Mutations in a minibinder against CD40 ligand

The starting design was a 68-residue minibinder with one helix and four strands. It lay against CD40 ligand, with its fourth strand paired along a target strand and its helix resting on a neighbouring, largely hydrophobic surface. All structures and binding outcomes here were computed, not measured.

Target sequence: MARASFTQRLSNKEQPKFEMQRGEFPGHEHPHLMHKNETSVTAEKRQPIAAHLAGQRSSKPVSVLEWKTTMYGPMNNKSISYQDGKLKVKEAGLYYIYSQVSFCTKAATSAPFTLYIYLYLPMEEDRLLMRGLDTYSTSTSSCNLQSIREGGVFKLREGDMVFVNVTDSTRVNYNHGSTYFGIFKL

Starting binder sequence: DEPIERLAMFLLQAAPPGLEVIVPRENGELIHLRNRIIADTDESVTARVDWRKVGEDDWRLFYTLRIS

Binder residues 61 to 68 formed backbone hydrogen bonds along target Lys17 to Glu24. From the binder's helix, Leu7 and Phe10 met target Phe184. Binder Arg25, Trp51 and Phe62 gathered around Phe25 in a target loop, while binder Val45 and Ile67 lay against Phe6 in a target helix.

The first step was R6D/A15G, and the predicted binding verdict was favorable. Binder Arg6 had hydrogen-bonded to the backbone of target Leu186, whereas Asp6 lay against target Arg46 and Pro48, where a negative charge plausibly suited the arginine. Gly15, in a binder loop, only grazed target Arg3. The pose shifted, bringing binder Phe10 onto target Ala51 and His52 and binder Leu11 onto target Phe184. Both mutations were carried forward.

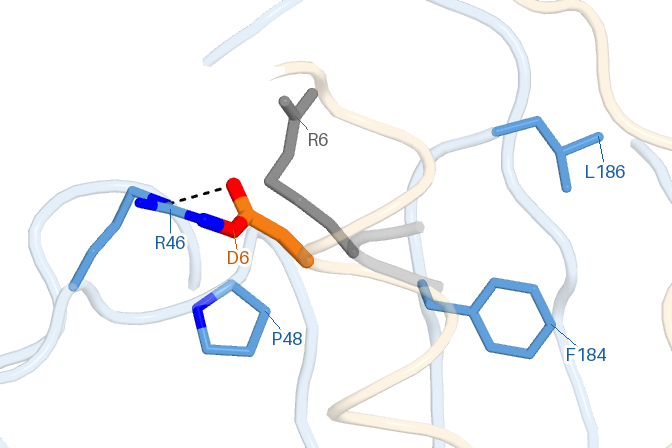
R6D is shown with the old side chain in gray, the new one in orange, and target Arg46, Pro48, Phe184 and Leu186 in blue. Only one of the repeated predictions is pictured each time, with dashes for its possible hydrogen bonds; only those that persist from model to model count as bonds in the text.

Next came F10W/G18E/I67T, best thought of as a predicted upgrade to binding. Binder Trp10 set a larger ring against target Pro48, Ala50, Ala51, His52 and Phe184, and binder Glu18 brought a negative charge near target Arg149. In the fourth strand, Thr67 kept the isoleucine's contacts, reached target Lys13 and added a hydrogen bond to the backbone of target Lys17. Any of these could have helped, and all three were kept.

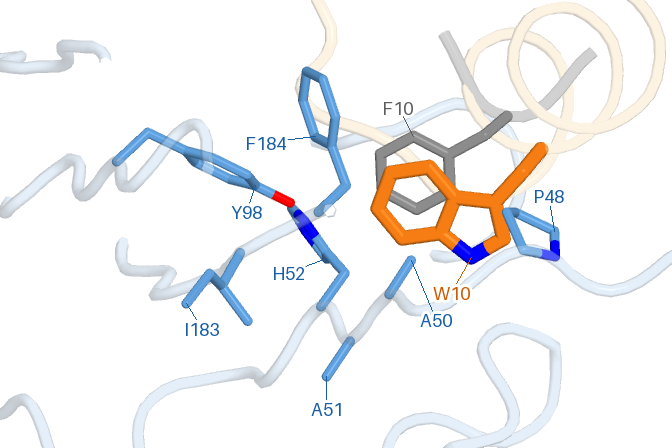
F10W is shown among target Pro48, Ala50, Ala51, His52 and Phe184.

Applied to this binder, L11M/G15W/R25I was predicted to be highly detrimental to binding. No reliable pose emerged, so only the old contacts offered clues. Binder Leu11 had rested on target Phe184, and binder Arg25 had hydrogen-bonded to the backbone of target Pro26, which an isoleucine side chain cannot do. Tryptophan may also have crowded the loop site that glycine had occupied. The mutations were dropped.

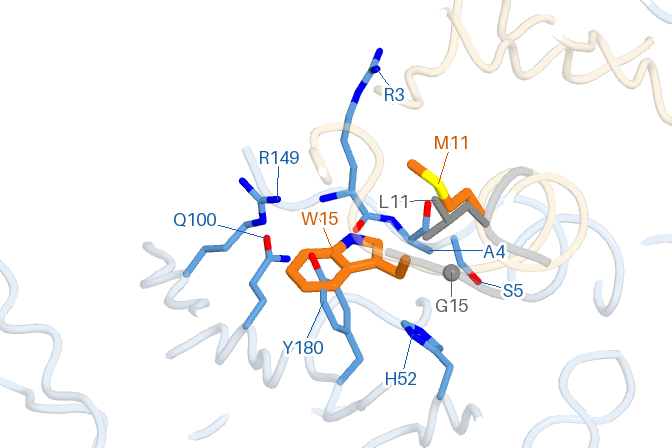
G15W and L11M are laid onto the earlier design's pose, near target Arg3, Ser5, His52 and Tyr180.

The step E18D/A47M/L65E gave what was predicted to be a much worse binder, and it was discarded. The variant could not be placed with confidence. Binder Ala47 had touched target Phe6, and binder Leu65 had sat among target Phe6, Phe18 and Met20. Burying a glutamate in that nonpolar patch was a likely cost, although the bulkier Met47 or shorter Asp18 could have contributed.

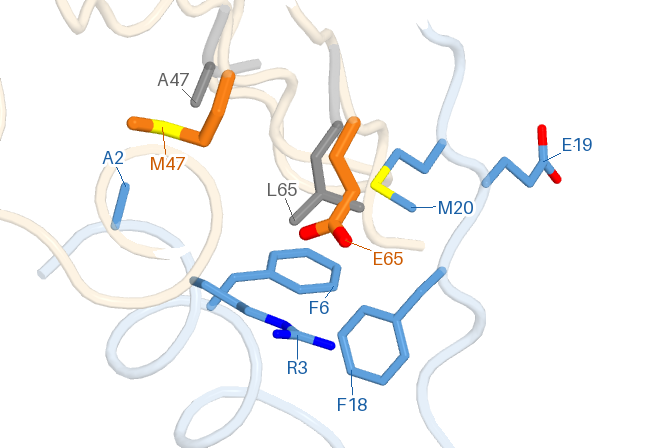
L65E and A47M are shown with target Phe6, Phe18, Glu19 and Met20.

For L19R/F62Y, the predicted outcome was a large loss of affinity. Binder Leu19 had lain against target Tyr96 and Phe184, and binder Phe62 against target Phe25. A charged arginine may have been a poor match for the first patch, or the added hydroxyl for the second, but there was no dependable pose to inspect. The best design so far stayed as it was.

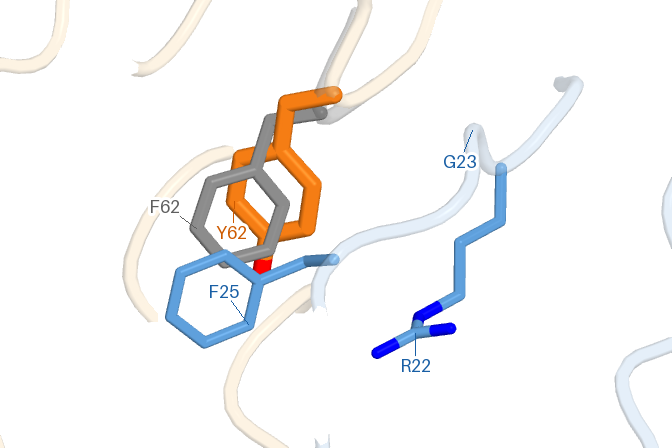
F62Y is laid onto the earlier design's pose beside target Arg22, Gly23 and Phe25.

With W10F/I37L, the computed binding verdict was unfavorable. Binder Phe10 reached the same target residues as tryptophan had, though with a smaller ring. In the second strand, Ile37 had touched target Phe6 and made a backbone hydrogen bond to target Arg3, while Leu37 held no lasting contact. Either change could explain the result, and neither was kept.

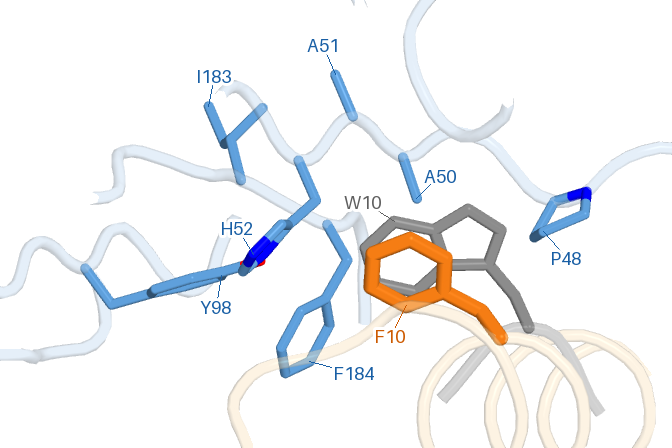
W10F is shown among target Pro48, Ala50, Ala51, His52 and Phe184.

E43M/F62M amounted to a predicted upgrade to binding. Binder Met62 preserved the backbone pairing with target Gly23 and the contact with target Phe25, and binder residue 43 still only brushed target Lys13. Nearby, binder Glu5 traded its salt bridge with target Arg22 for contacts with target Phe25 and His28, and binder Trp51 gained a hydrogen bond to the backbone of target Glu24. The mutated residues' own contacts did not explain the gain. Both mutations were carried forward.

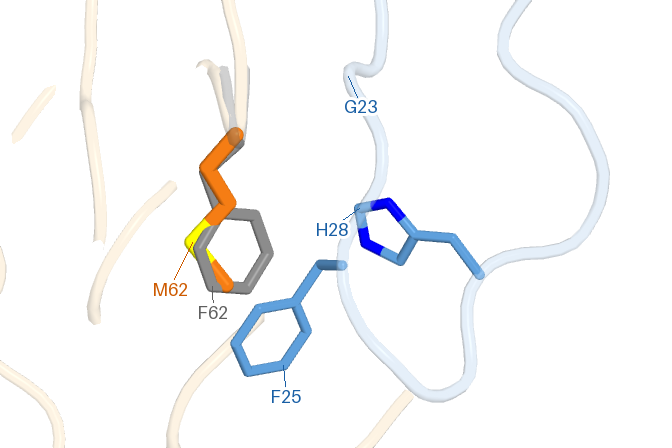
F62M is shown with target Gly23, Phe25 and His28.

Applied to the updated binder, P3N/A14Q was predicted to be detrimental to binding. Binder residue 3 remained at the fringe of target Arg46, while Gln14 left the alanine's faint contacts with target Ser5, Thr7 and His52 to lie on target Pro74. Binder Arg25 also lost its packing against target Phe25. Proline often suits the first turn of a helix, so its removal may have mattered. The pair was set aside.

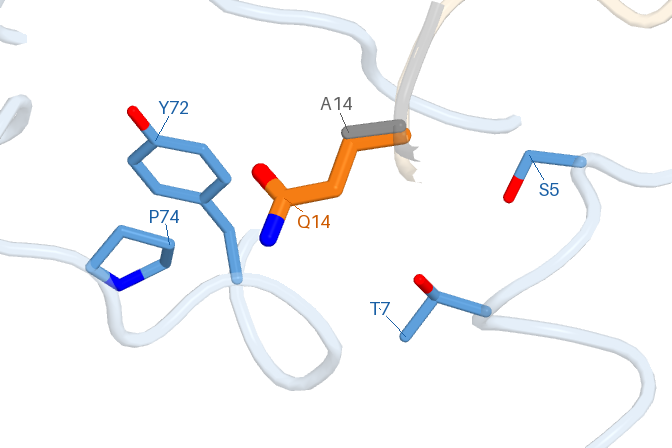
A14Q is shown with target Ser5, Thr7, Tyr72 and Pro74.

I37L/S68M was modelled as probably a worse binder. Binder Met68 kept its backbone pairing and added packing on target Lys17, Phe18 and Glu19. However, binder Leu37 lost the backbone hydrogen bond to target Arg3, and binder Thr67 lost its bond to target Lys17. I37L had now appeared in two unfavorable steps, which cast suspicion on it without isolating it. Neither mutation was retained.

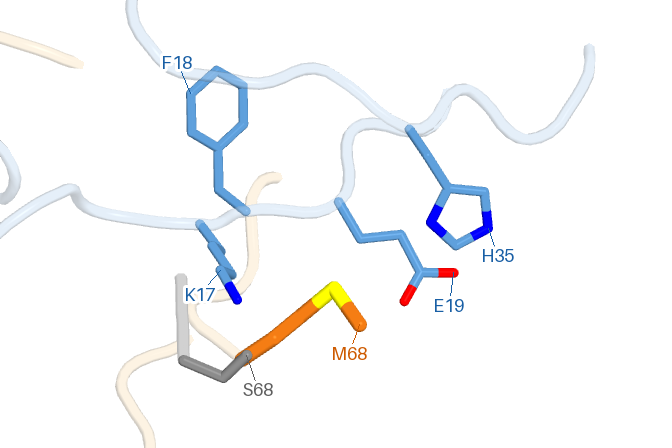
S68M is shown with target Lys17, Phe18, Glu19 and His35.

For L11I/A14Q, the predicted outcome was a gain of affinity. Binder Ile11 stayed on target Phe184, and Gln14 only skimmed target Ser5, Thr7, His52 and Tyr72. Elsewhere, binder Glu5 recovered its salt bridge with target Arg22, and binder Ile31 returned to target Phe25. Since A14Q had fared worse alongside P3N, the accompanying mutation seemed to matter, though the local contacts gave no clear reason. Both mutations joined the best design so far.

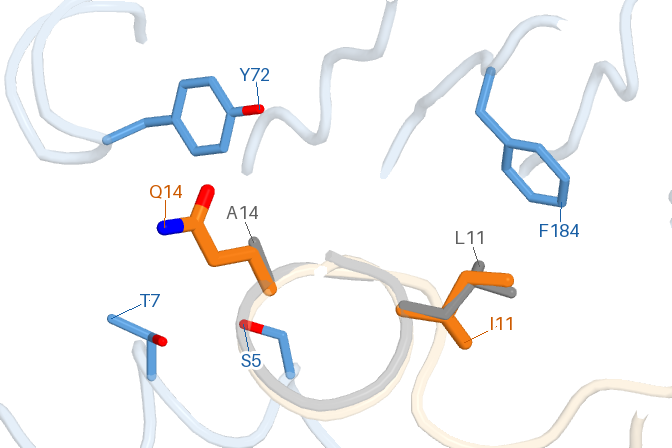
A14Q and L11I are shown with target Ser5, Thr7, Tyr72 and Phe184.

On E2H/T67W, the predicted binding verdict was strongly unfavorable. Binder Trp67 still met target Leu10 and Phe18, but lost target Phe6, Lys13 and the hydrogen bond to Lys17, suggesting that the ring was too bulky there. Binder residue 2 moved from the edge of target Phe25 to target Pro48 and Lys185, and the salt bridges from binder Asp1 and Glu5 to target Arg22 disappeared. The pair was dropped.

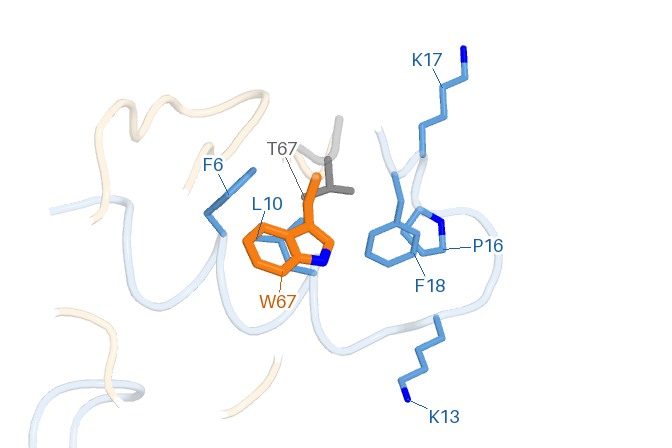
T67W is shown among target Phe6, Leu10, Lys13, Lys17 and Phe18.

E2T/I4R came out as a predicted downgrade to binding. Binder Ile4 had rested against target Phe25, whereas Arg4 made only glancing contact with target Lys185 and Leu186. Binder Thr2 hydrogen-bonded to target Arg22, but binder Asp1 lost its salt bridge there. New salt bridges elsewhere apparently did not make up for reduced packing around target Phe25, and the mutations were not kept.

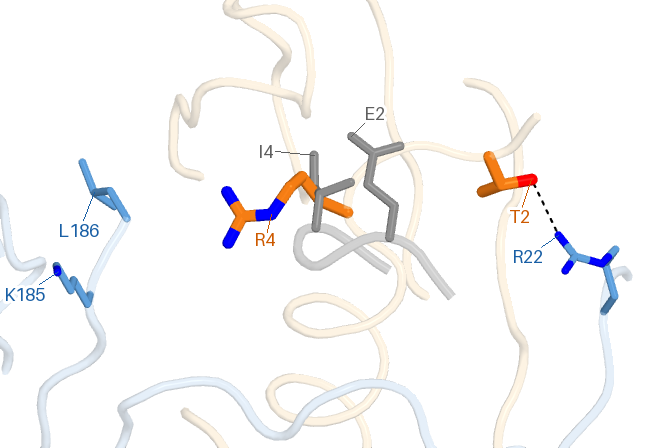
E2T and I4R are shown with target Arg22, Lys185 and Leu186, with the old binder laid onto the new pose.

Applied to the best design so far, E18Q/A47F was predicted to be very detrimental to binding. By this point binder Glu18 formed a salt bridge with target Arg149, which neutral glutamine could not preserve. In the third strand, Ala47 had fitted against target Phe6, yet the larger Phe47 found no stable contact. Lost charge pairing and excess bulk were both plausible causes, and the variant was discarded.

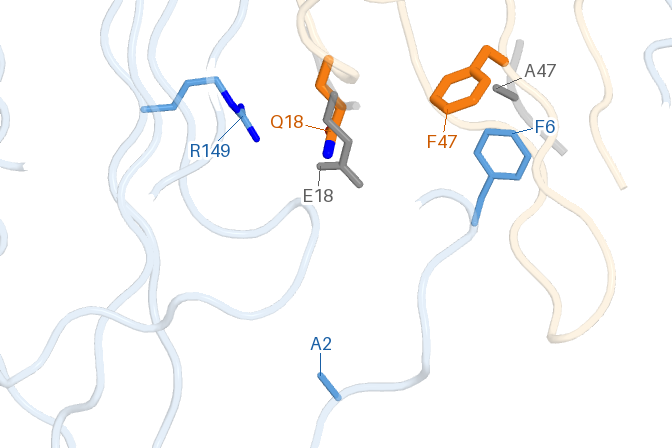
E18Q and A47F are shown with target Ala2, Phe6 and Arg149.

E2D/I37R/M62F yielded what was expected to be a far worse binder, and it was set aside. No trustworthy pose was found. Binder Ile37 had by then been lightly touching target Arg9, so an arginine there may have met charge repulsion. Binder Glu2 had been peripheral, and Phe62 had been compatible with target Phe25 in earlier designs, but the three effects could not be separated.

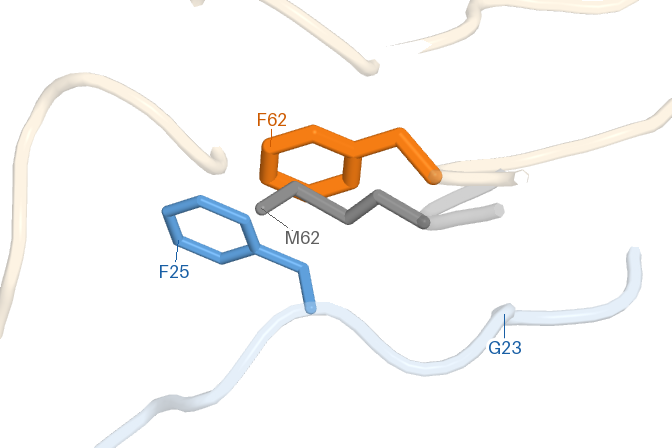
M62F is shown with target Gly23 and Phe25.

For E2H/R25P, the predicted outcome was a steep loss of affinity. The binder's placement was uncertain. Proline could not reproduce the reach of binder Arg25 to target Phe25 and Pro26, and, lacking a backbone amide hydrogen, it may have disturbed the first strand. E2H had also featured in an earlier large loss, so the cause remained ambiguous. Neither mutation was kept.

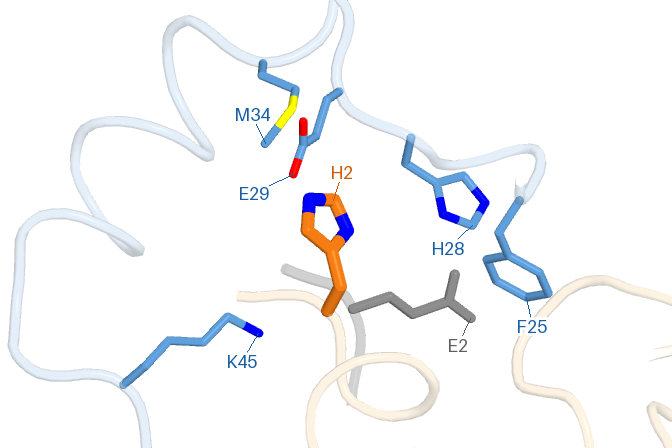
E2H is laid onto the earlier design's pose near target Phe25, His28, Glu29, Met34 and Lys45.

With R25V/T67M, the computed binding verdict was heavily unfavorable. No convincing pose emerged. Binder Arg25 and Thr67 had each combined packing with a hydrogen bond to the target backbone, at Pro26 and Lys17 respectively. Valine and methionine side chains cannot donate such bonds, which may explain the loss. These mutations were dropped.

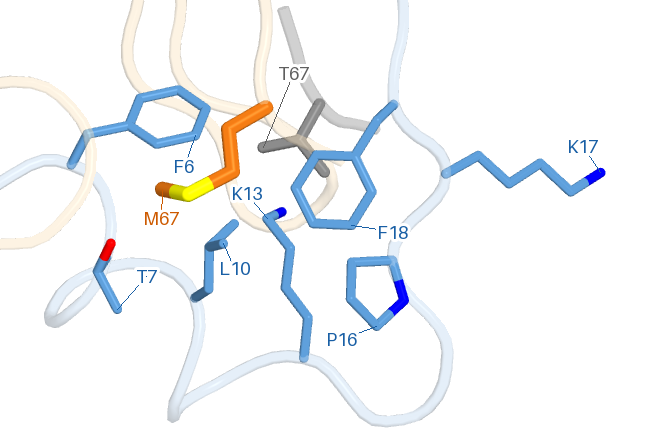
T67M is laid onto the earlier design's pose among target Phe6, Leu10, Lys13, Lys17 and Phe18.

The best design overall was the one reached with L11I/A14Q. It carried R6D/F10W/L11I/A14Q/A15G/G18E/E43M/F62M/I67T, had a confidently modelled interface, and was predicted to bind far better than the starting design.

Final binder sequence: DEPIEDLAMWILQQGPPELEVIVPRENGELIHLRNRIIADTDMSVTARVDWRKVGEDDWRLMYTLRTS

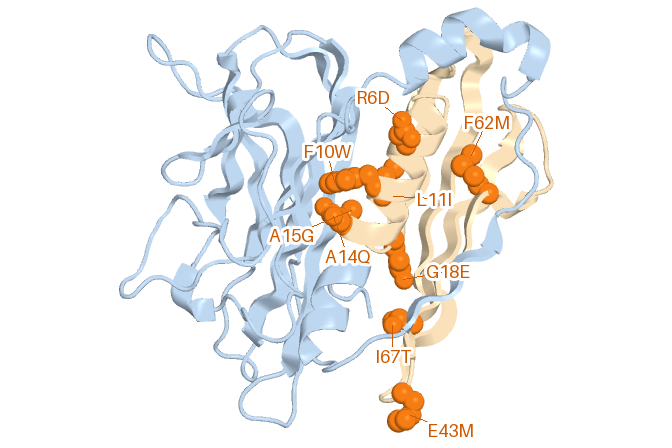
The final complex is shown with the target in pale blue, the binder in pale orange, and side chains that differ from the start as orange spheres.

Against this target, the predictions favored a binder that paired its fourth strand along target Lys17 to Gly23 and covered the surrounding hydrophobic patches. On that strand, they favored nonpolar Met62 against target Phe25, nonpolar Leu65 against target Phe6 and Met20, and a small, hydrogen-bonding Thr67 near target Lys17. Around target Phe184, they favored a large aromatic at binder position 10, supported by aliphatic side chains at 7, 11, 19 and 21. Binder Ile4, Arg25, Ile31 and Trp51 completed the cover of target Phe25, while acidic binder residues met target arginines: Asp1 and Glu5 with Arg22, Glu18 with Arg149, and Asp40 with Arg9.

The predictions disfavored variants that put charge at the binder's hydrophobic positions 4, 19, 37 or 65, added bulk at 15, 47 or 67, or replaced Glu18, Arg25 or Ile37. Every step changed several residues together, so these preferences for individual positions remained inferences.